The target was a carrier domain-containing protein from Pseudomonadota, possibly a single domain of it, and the binder was a nanobody.

Target sequence: MQHLEAVRNILGDVLNLGERKHTLTASSVLLGNIPELDSMAVVNVITALEEYFDFSVDDDEISAQTFETLGSLALFVEHKLSH

Starting nanobody: QVQLVETGGGLVQTGGSLRLSCKASGRLLSSLDFGWFRQAPGKERDFVAKITSVGGSTTYADSVKGRFTISRDNASNMVYLLMNNLKPEDTAVYYCAAGLSFFPDGGGPESYNYWGQGTQVTVSS

Backbone model:
Amino acid sequence: MQHLEAVRNILGDVLNLGERKHTLTASSVLLGNIPELDSMAVVNVITALEEYFDFSVDDDEISAQTFETLGSLALFVEHKLSH
Amino acid sequence: QVQLVETGGGLVQTGGSLRLSCKASGRLLSSLDFGWFRQAPGKERDFVAKITSVGGSTTYADSVKGRFTISRDNASNMVYLLMNNLKPEDTAVYYCAAGLSFFPDGGGPESYNYWGQGTQVTVSS
């Protein structure tokens, strides 16, 4: 899965997870499992992804499924970069 | 981010009506659940009404059910609270609140991350 490491690091930075980011795998649940991931954090993560990967995210491209797991977020990034 | 601005508060007589408006601006607006809360002096912020994102499901506090109506206009990013048959106990500062529908909603203010500045509603006897 491309970009998994970069997405993990971005999540760790935006959410200020410190060493806890290293426990995250592709199957790790995000929504409802990480207290730091609230509505404001979701917007901040999207902004950080846009800046790091140099793409734009339209609001209608994002759903709860996008943030379900670290893997689903990484696949979203992979899809954006392929189109 | 998201910004919320309430308008429409004021002074109204018992039995009267008032419509509050909340203008939302920012990102992910179509994915927001919206709520109205109110706070009387010396009291906690109480739930009034909420409306979900797509689908527009509504929930009301028992004290306002049948008298208040929450609605939303996604084209203008406006949320409304129509308040009919107002009573002195409805006197409070009313707050518009929002949070992404991605998260479970417990019904209290802790479920909402974005807040307006509030608008005063005063119901005279």
């Amino acid at each position: 899965m491309q970009h998994l490491e970069a997405v993990r690091n971005i999540l760790g930075d935006v959410l200020n997870l410190g060493e806890r980011k290293h426990t995250l795998t592709a199957s790790s649940v995000l929504l409802g499992n990480i207290p730091e991931l609230d509505s404001m954090a979701v917007v901040n993560v999207i902004t950080a992804l846009e800046e790091y990967f140099d793409f734009s995210v339209d609001d209608d491209e994002i759903s709860a499924q996008t943030f379900e797991t670290l893997g689903s977020l990484a696949l979203f990034v992979e899809h954006k970069l392929s189109h | 981010q998201v910004q919320l601005v309430e308008t429409g508060g004021g002074l109204v007589q018992t039995g009267g009506s008032l419509r509050l408006s909340c203008k939302a601006s920012g990102r992910l607006l179509s994915s927001l659940d919206f709520g109205w809360f109110r706070q009387a002096p010396g009291k906690e912020r109480d739930f009034v009404a909420k409306i979900t994102s797509v689908g527009g499901s509504t929930t009301y506090a028992d004290s306002v059910k049948g008298r208040f109506t929450i609605s939303r206009d996604n084209a203008s990013n406006m949320v409304y609270l129509l308040m009919n048959n107002l009573k002195p106990e409805d006197t409070a500062v009313y707050y518009c609140a929002a949070g992404l529908s991605f998260f479970p909603d417990g019904g209290g203010p802790e479920s909402y991350n974005y807040w307006g500045q509030g608008t005063q509603v005063t119901v005279s006897s």

Residues are numbered sequentially along each chain, not by an antibody scheme. All structures and binding outcomes here were computed, and none was measured.

The starting design sat against a largely helical face of the target. From CDR3, F102 and F103 covered a hydrophobic patch around target L31 and V42, while L100 and N113 hydrogen-bonded to target S39 and Y114 rested on target M40. From CDR1, R27 formed salt bridges with target E50 and D59, and L28 lay against target I46, D59 and I62. Framework Q1 reached target M40, V43 and N44. Each mutant was built on the best design so far, called the reference, and compared with it.

## F102H + N113M

When it came to F102H + N113M, predicted binding got much worse. No reliable pose emerged. Histidine put a polar ring where phenylalanine had met target L31, V42, I62, S63 and A64, and methionine removed the amide beside target S39. Either could have been responsible.

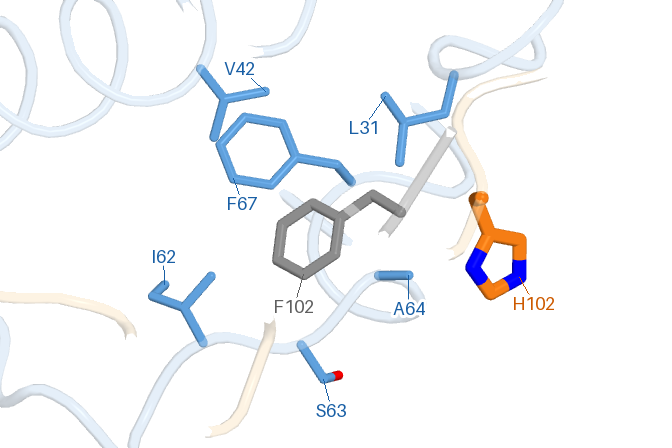
F102H near target L31, V42, I62 and F67, with the old side chain in gray, the new one in orange and target residues in blue. In every panel, a dashed line is a polar contact in that particular model; the description keeps to bonds found in a majority of the models.

## N113W

We looked at N113W, and the predicted call was sharply reduced binding. Asparagine had fitted against target D38, S39 and M40, hydrogen-bonding to S39. With tryptophan the complex could not be modelled with confidence, suggesting that this polar spot had little room for a bulky ring.

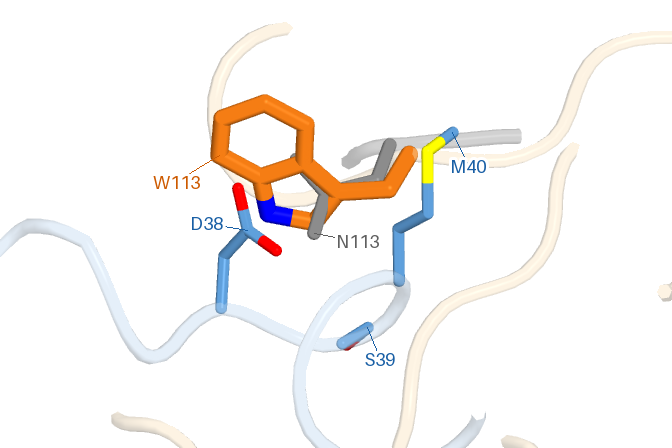
N113W beside target D38, S39 and M40.

## F102M

Our calculations indicated that F102M disfavored complex formation. Methionine kept most of the ring's neighbors but exchanged target I62 for F67. Elsewhere, binder L28 picked up target V43, while Q1 lost M40 and V43. A flexible chain probably filled the patch less well than a flat, rigid ring.

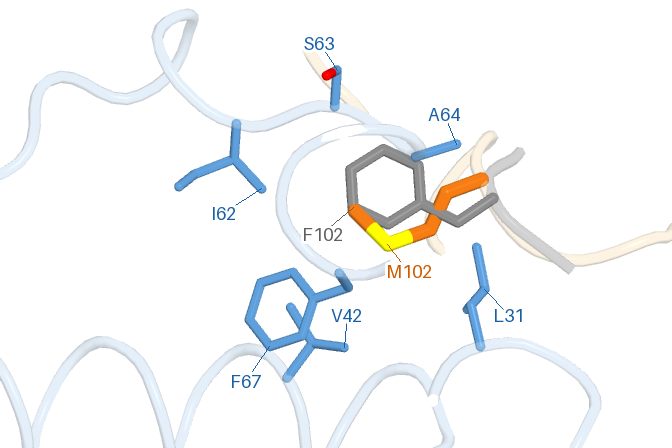
F102M among target L31, V42, I62, A64 and F67.

## N113D

The computed estimate was that N113D strengthened binding, and this mutant became the reference. Aspartate, similar in size to asparagine, kept the hydrogen bonds to target S39. Its carboxylate may have accepted them more strongly, but the contacts did not explain the gain: it sat near the like-charged target D38 and no longer touched M40, while binder F102 lost target V42 and F103 lost S39.

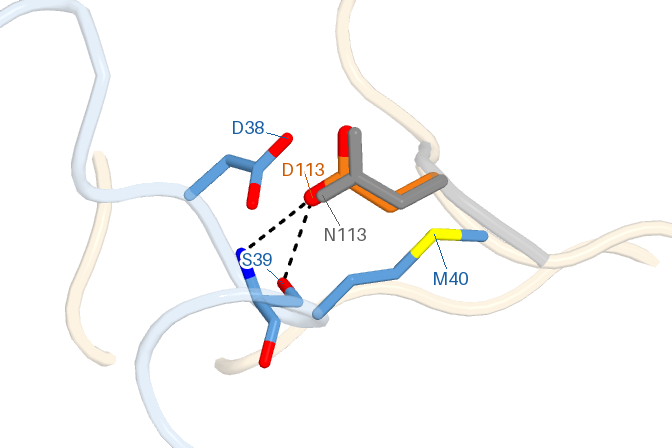
N113D beside target D38, S39 and M40.

## G26P

Under G26P, modelled binding was far worse. This CDR1 glycine had made no lasting target contact, yet proline left no trustworthy pose. Proline restricts the backbone, so it may have distorted the loop just ahead of binder R27 and L28.

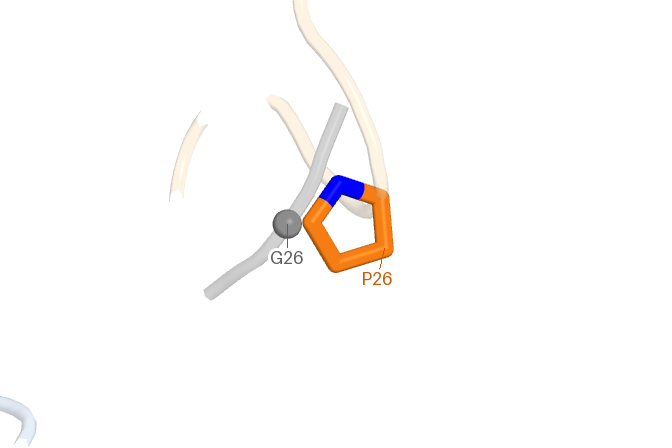
G26P laid onto the earlier pose, with no target residue close enough to draw.

## G99V

As for G99V, predicted binding got better, and the mutation joined N113D in the reference. Glycine and valine both only grazed target S39, but binder F103 regained its contact with that serine. The branched side chain perhaps steadied CDR3.

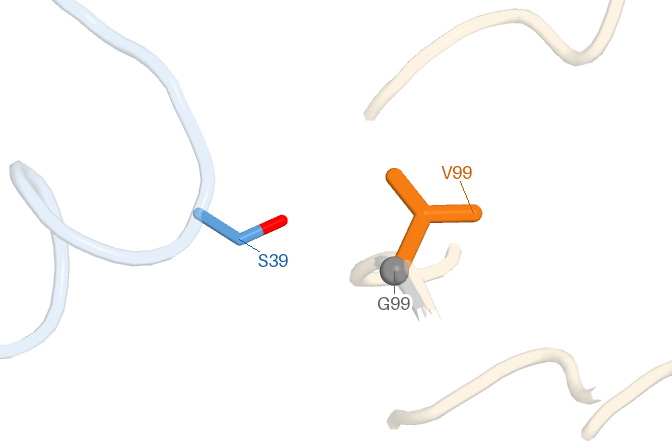
G99V near target S39.

## F102V

We looked at F102V, and the prediction was reduced binding. Valine still touched target L31, S63 and A64 but lost I62. CDR1 contacts also changed: L28 left target I62 and R27 lost its salt bridge to D59, while binder L29 and S31 gained hydrogen bonds to D59. Valine was suitably nonpolar but apparently too short.

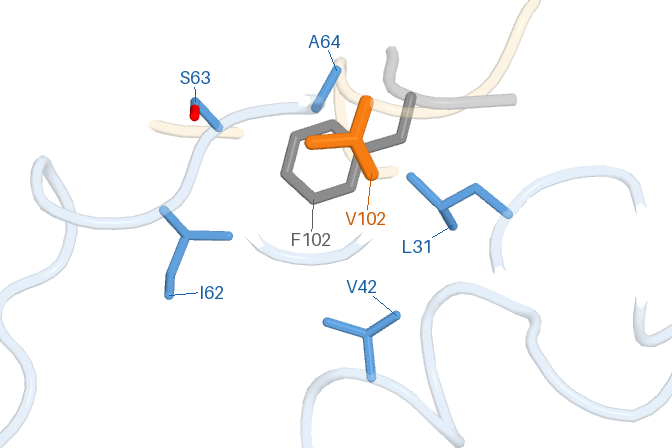
F102V among target L31, V42, I62, S63 and A64.

## G55D + D113N

Our calculations indicated that G55D + D113N disfavored the complex. Position 55, in CDR2, had no persistent target contact either way. Asparagine at 113 kept the bonds to target S39 and removed the like-charge pairing with D38, with no evident benefit. This agreed with the earlier preference for aspartate, though G55D may have contributed.

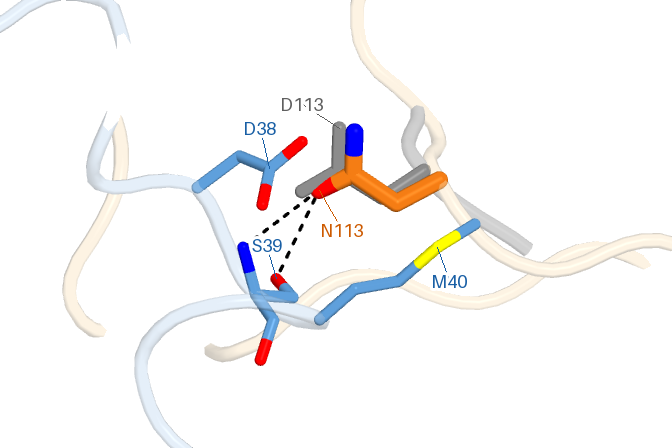
D113N beside target D38, S39 and M40.

## F102S

The computed estimate was that F102S greatly weakened binding. The ring's contacts with target L31, I62, S63 and A64 gave way to an uncertain pose. Small, polar serine presumably left the hydrophobic patch uncovered, and it fared worse than methionine or valine had.

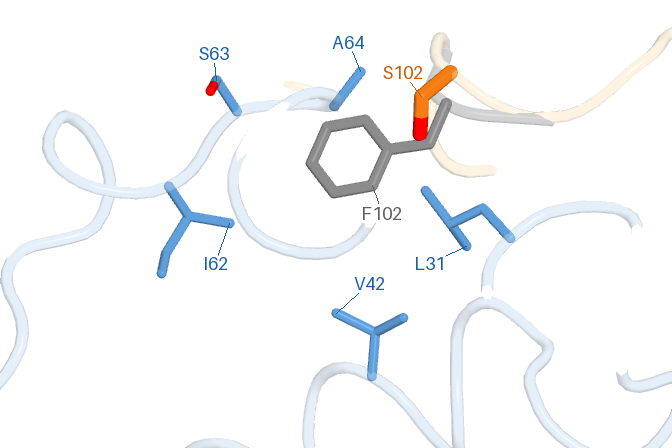
F102S near target L31, V42, I62, S63 and A64.

## R27Y + L100N

Under R27Y + L100N, predicted binding was much worse, with no dependable pose. Tyrosine could not replace arginine's salt bridges to target E50 and D59. Asparagine put a polar group where leucine had lain against target S39 and V42. The two effects could not be separated.

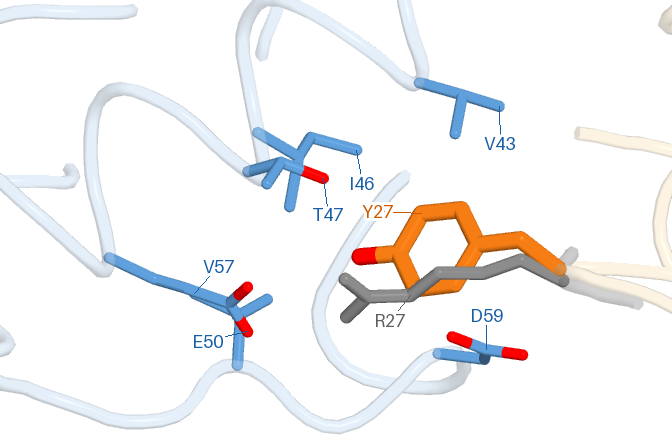
R27Y laid onto the earlier pose, near target V43, E50, V57 and D59.

## R27N + L28W

When it came to R27N + L28W, modelled binding got much worse. Asparagine made no stable contact, giving up arginine's salt bridges, its packing against target V43 and its hydrogen bond to the V57 backbone. Tryptophan spread across target V43, I46, D59 and I62 but lost the backbone bond to D59, while binder S30 gained a bond to that aspartate. The broader packing seemingly could not make up for the arginine, although tryptophan itself may have been a poor fit.

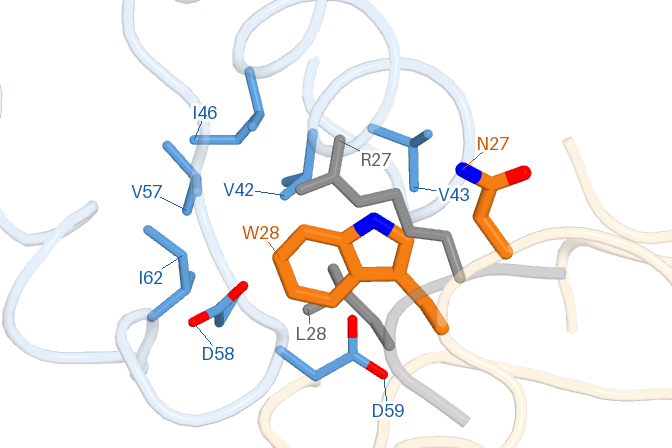
R27N + L28W near target V43, I46, V57, D59 and I62.

## F102D + F103V

We looked at F102D + F103V, and the predicted call was greatly reduced binding. No credible pose remained. Aspartate brought charge to the hydrophobic patch, and valine shortened the side chain that had spanned target L31, L37, D38, S39 and V42. Losing both rings likely removed much of the nonpolar core of the interface.

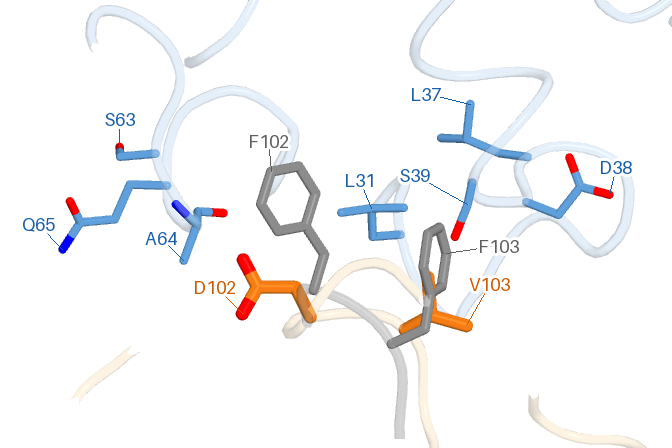
F102D + F103V near target L31, L37, D38, S39 and A64.

## S31L + S101D

Our calculations indicated that S31L + S101D favored complex formation, and both mutations entered the reference. Binder S31 had made no consistent contact, whereas leucine settled against target D59 and I62. Position 101 stayed out of contact. Binder S30 now hydrogen-bonded to target D59 and L28 gained V43, while R27's salt bridge and L28's backbone bond to D59 disappeared. The added leucine packing was a plausible cause, but neither mutation was tested alone.

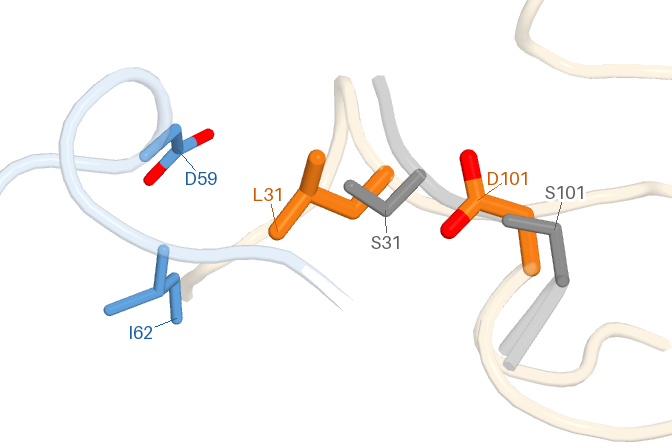
S31L + S101D, with target D59 and I62.

## L100F

The computed estimate was that L100F weakened binding. Phenylalanine preserved leucine's contacts with target S39 and V42 and also reached V43. However, binder L28 lost target V43 and I62, and binder L31 lost target D59. The larger ring may have crowded CDR1 away from the surface.

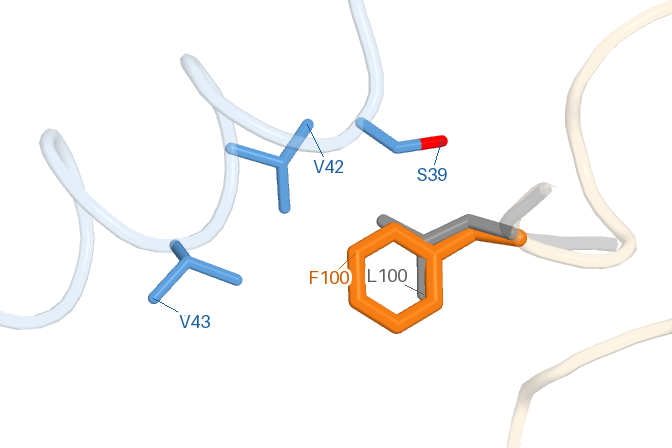
L100F against target S39, V42 and V43.

## L29D + F102N

Under L29D + F102N, predicted binding was far worse, and the pose was unresolved. Binder L29 had only brushed target D59, so aspartate there risked repulsion. Asparagine replaced a ring that by now touched target L31, V42, I62, S63, A64 and F67. The loss resembled that with F102S, though L29D could have shared in it.

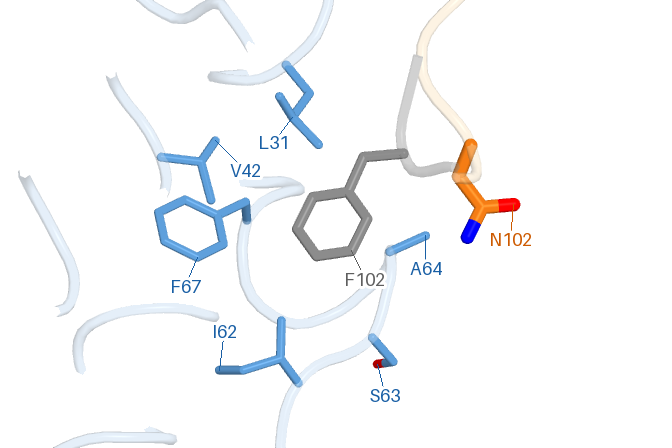
F102N near target L31, V42, I62, A64 and F67.

## F102R + D113T

As for F102R + D113T, modelled binding got much worse, with no convincing pose. Arginine had length but brought charge to the nonpolar patch. Threonine replaced the carboxylate beside target S39 with a branched side chain that may not have supported the same hydrogen bonds. Their separate costs remained unknown.

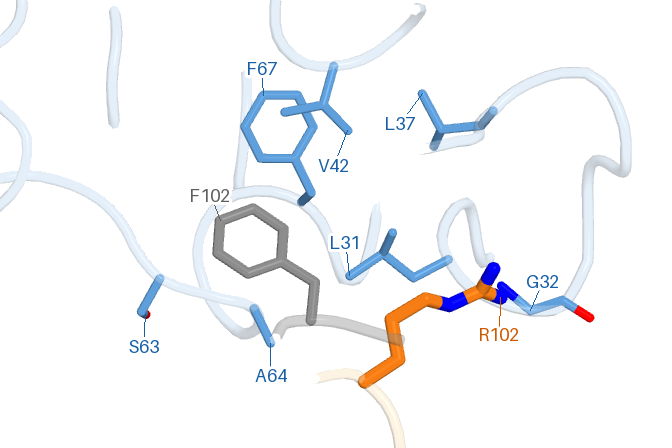
F102R laid onto the earlier pose, near target L31, L37, V42 and F67.

## F102Y + F103Y

We looked at F102Y + F103Y, and the prediction was sharply reduced binding. Both rings remained, each with an added hydroxyl, yet the model found no secure pose. The surface around target L31 and V42 probably lacked room or hydrogen-bond partners for at least one hydroxyl.

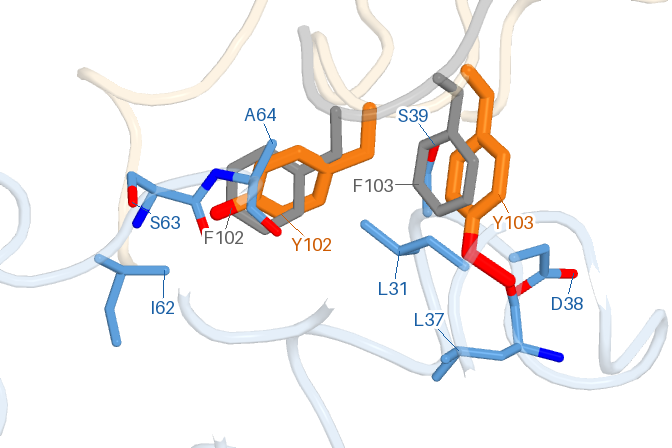
F102Y + F103Y near target L31, L37, S39, I62 and A64.

## The final design

The best design carried S31L + G99V + S101D + N113D. It was predicted to bind far better than the start, with a confidently modelled interface.

Final nanobody: QVQLVETGGGLVQTGGSLRLSCKASGRLLSLLDFGWFRQAPGKERDFVAKITSVGGSTTYADSVKGRFTISRDNASNMVYLLMNNLKPEDTAVYYCAAVLDFFPDGGGPESYDYWGQGTQVTVSS

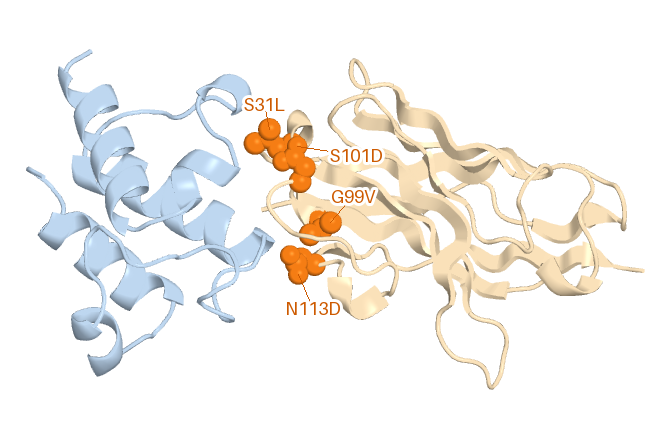
The whole final complex, with the target in pale blue, the binder in pale orange and the mutated side chains as orange spheres.

## What this target wanted

The predictions favored phenylalanines at binder 102 and 103, covering the hydrophobic patch around target L31 and V42. The evidence was firmest at 102, since 103 was only mutated alongside it. Near target S39, they favored leucine over phenylalanine at binder 100, valine over glycine at 99, and a small hydrogen-bond acceptor at 113, where aspartate did best despite target D38.

In CDR1, the favored design kept R27 paired with target E50 and placed binder L28 and L31 against target D59 and I62, although these choices were tested only in double mutants. The predictions argued against smaller, polar or charged residues at binder 102, tyrosines at both ring positions, bulk at 100 or 113, and proline at 26.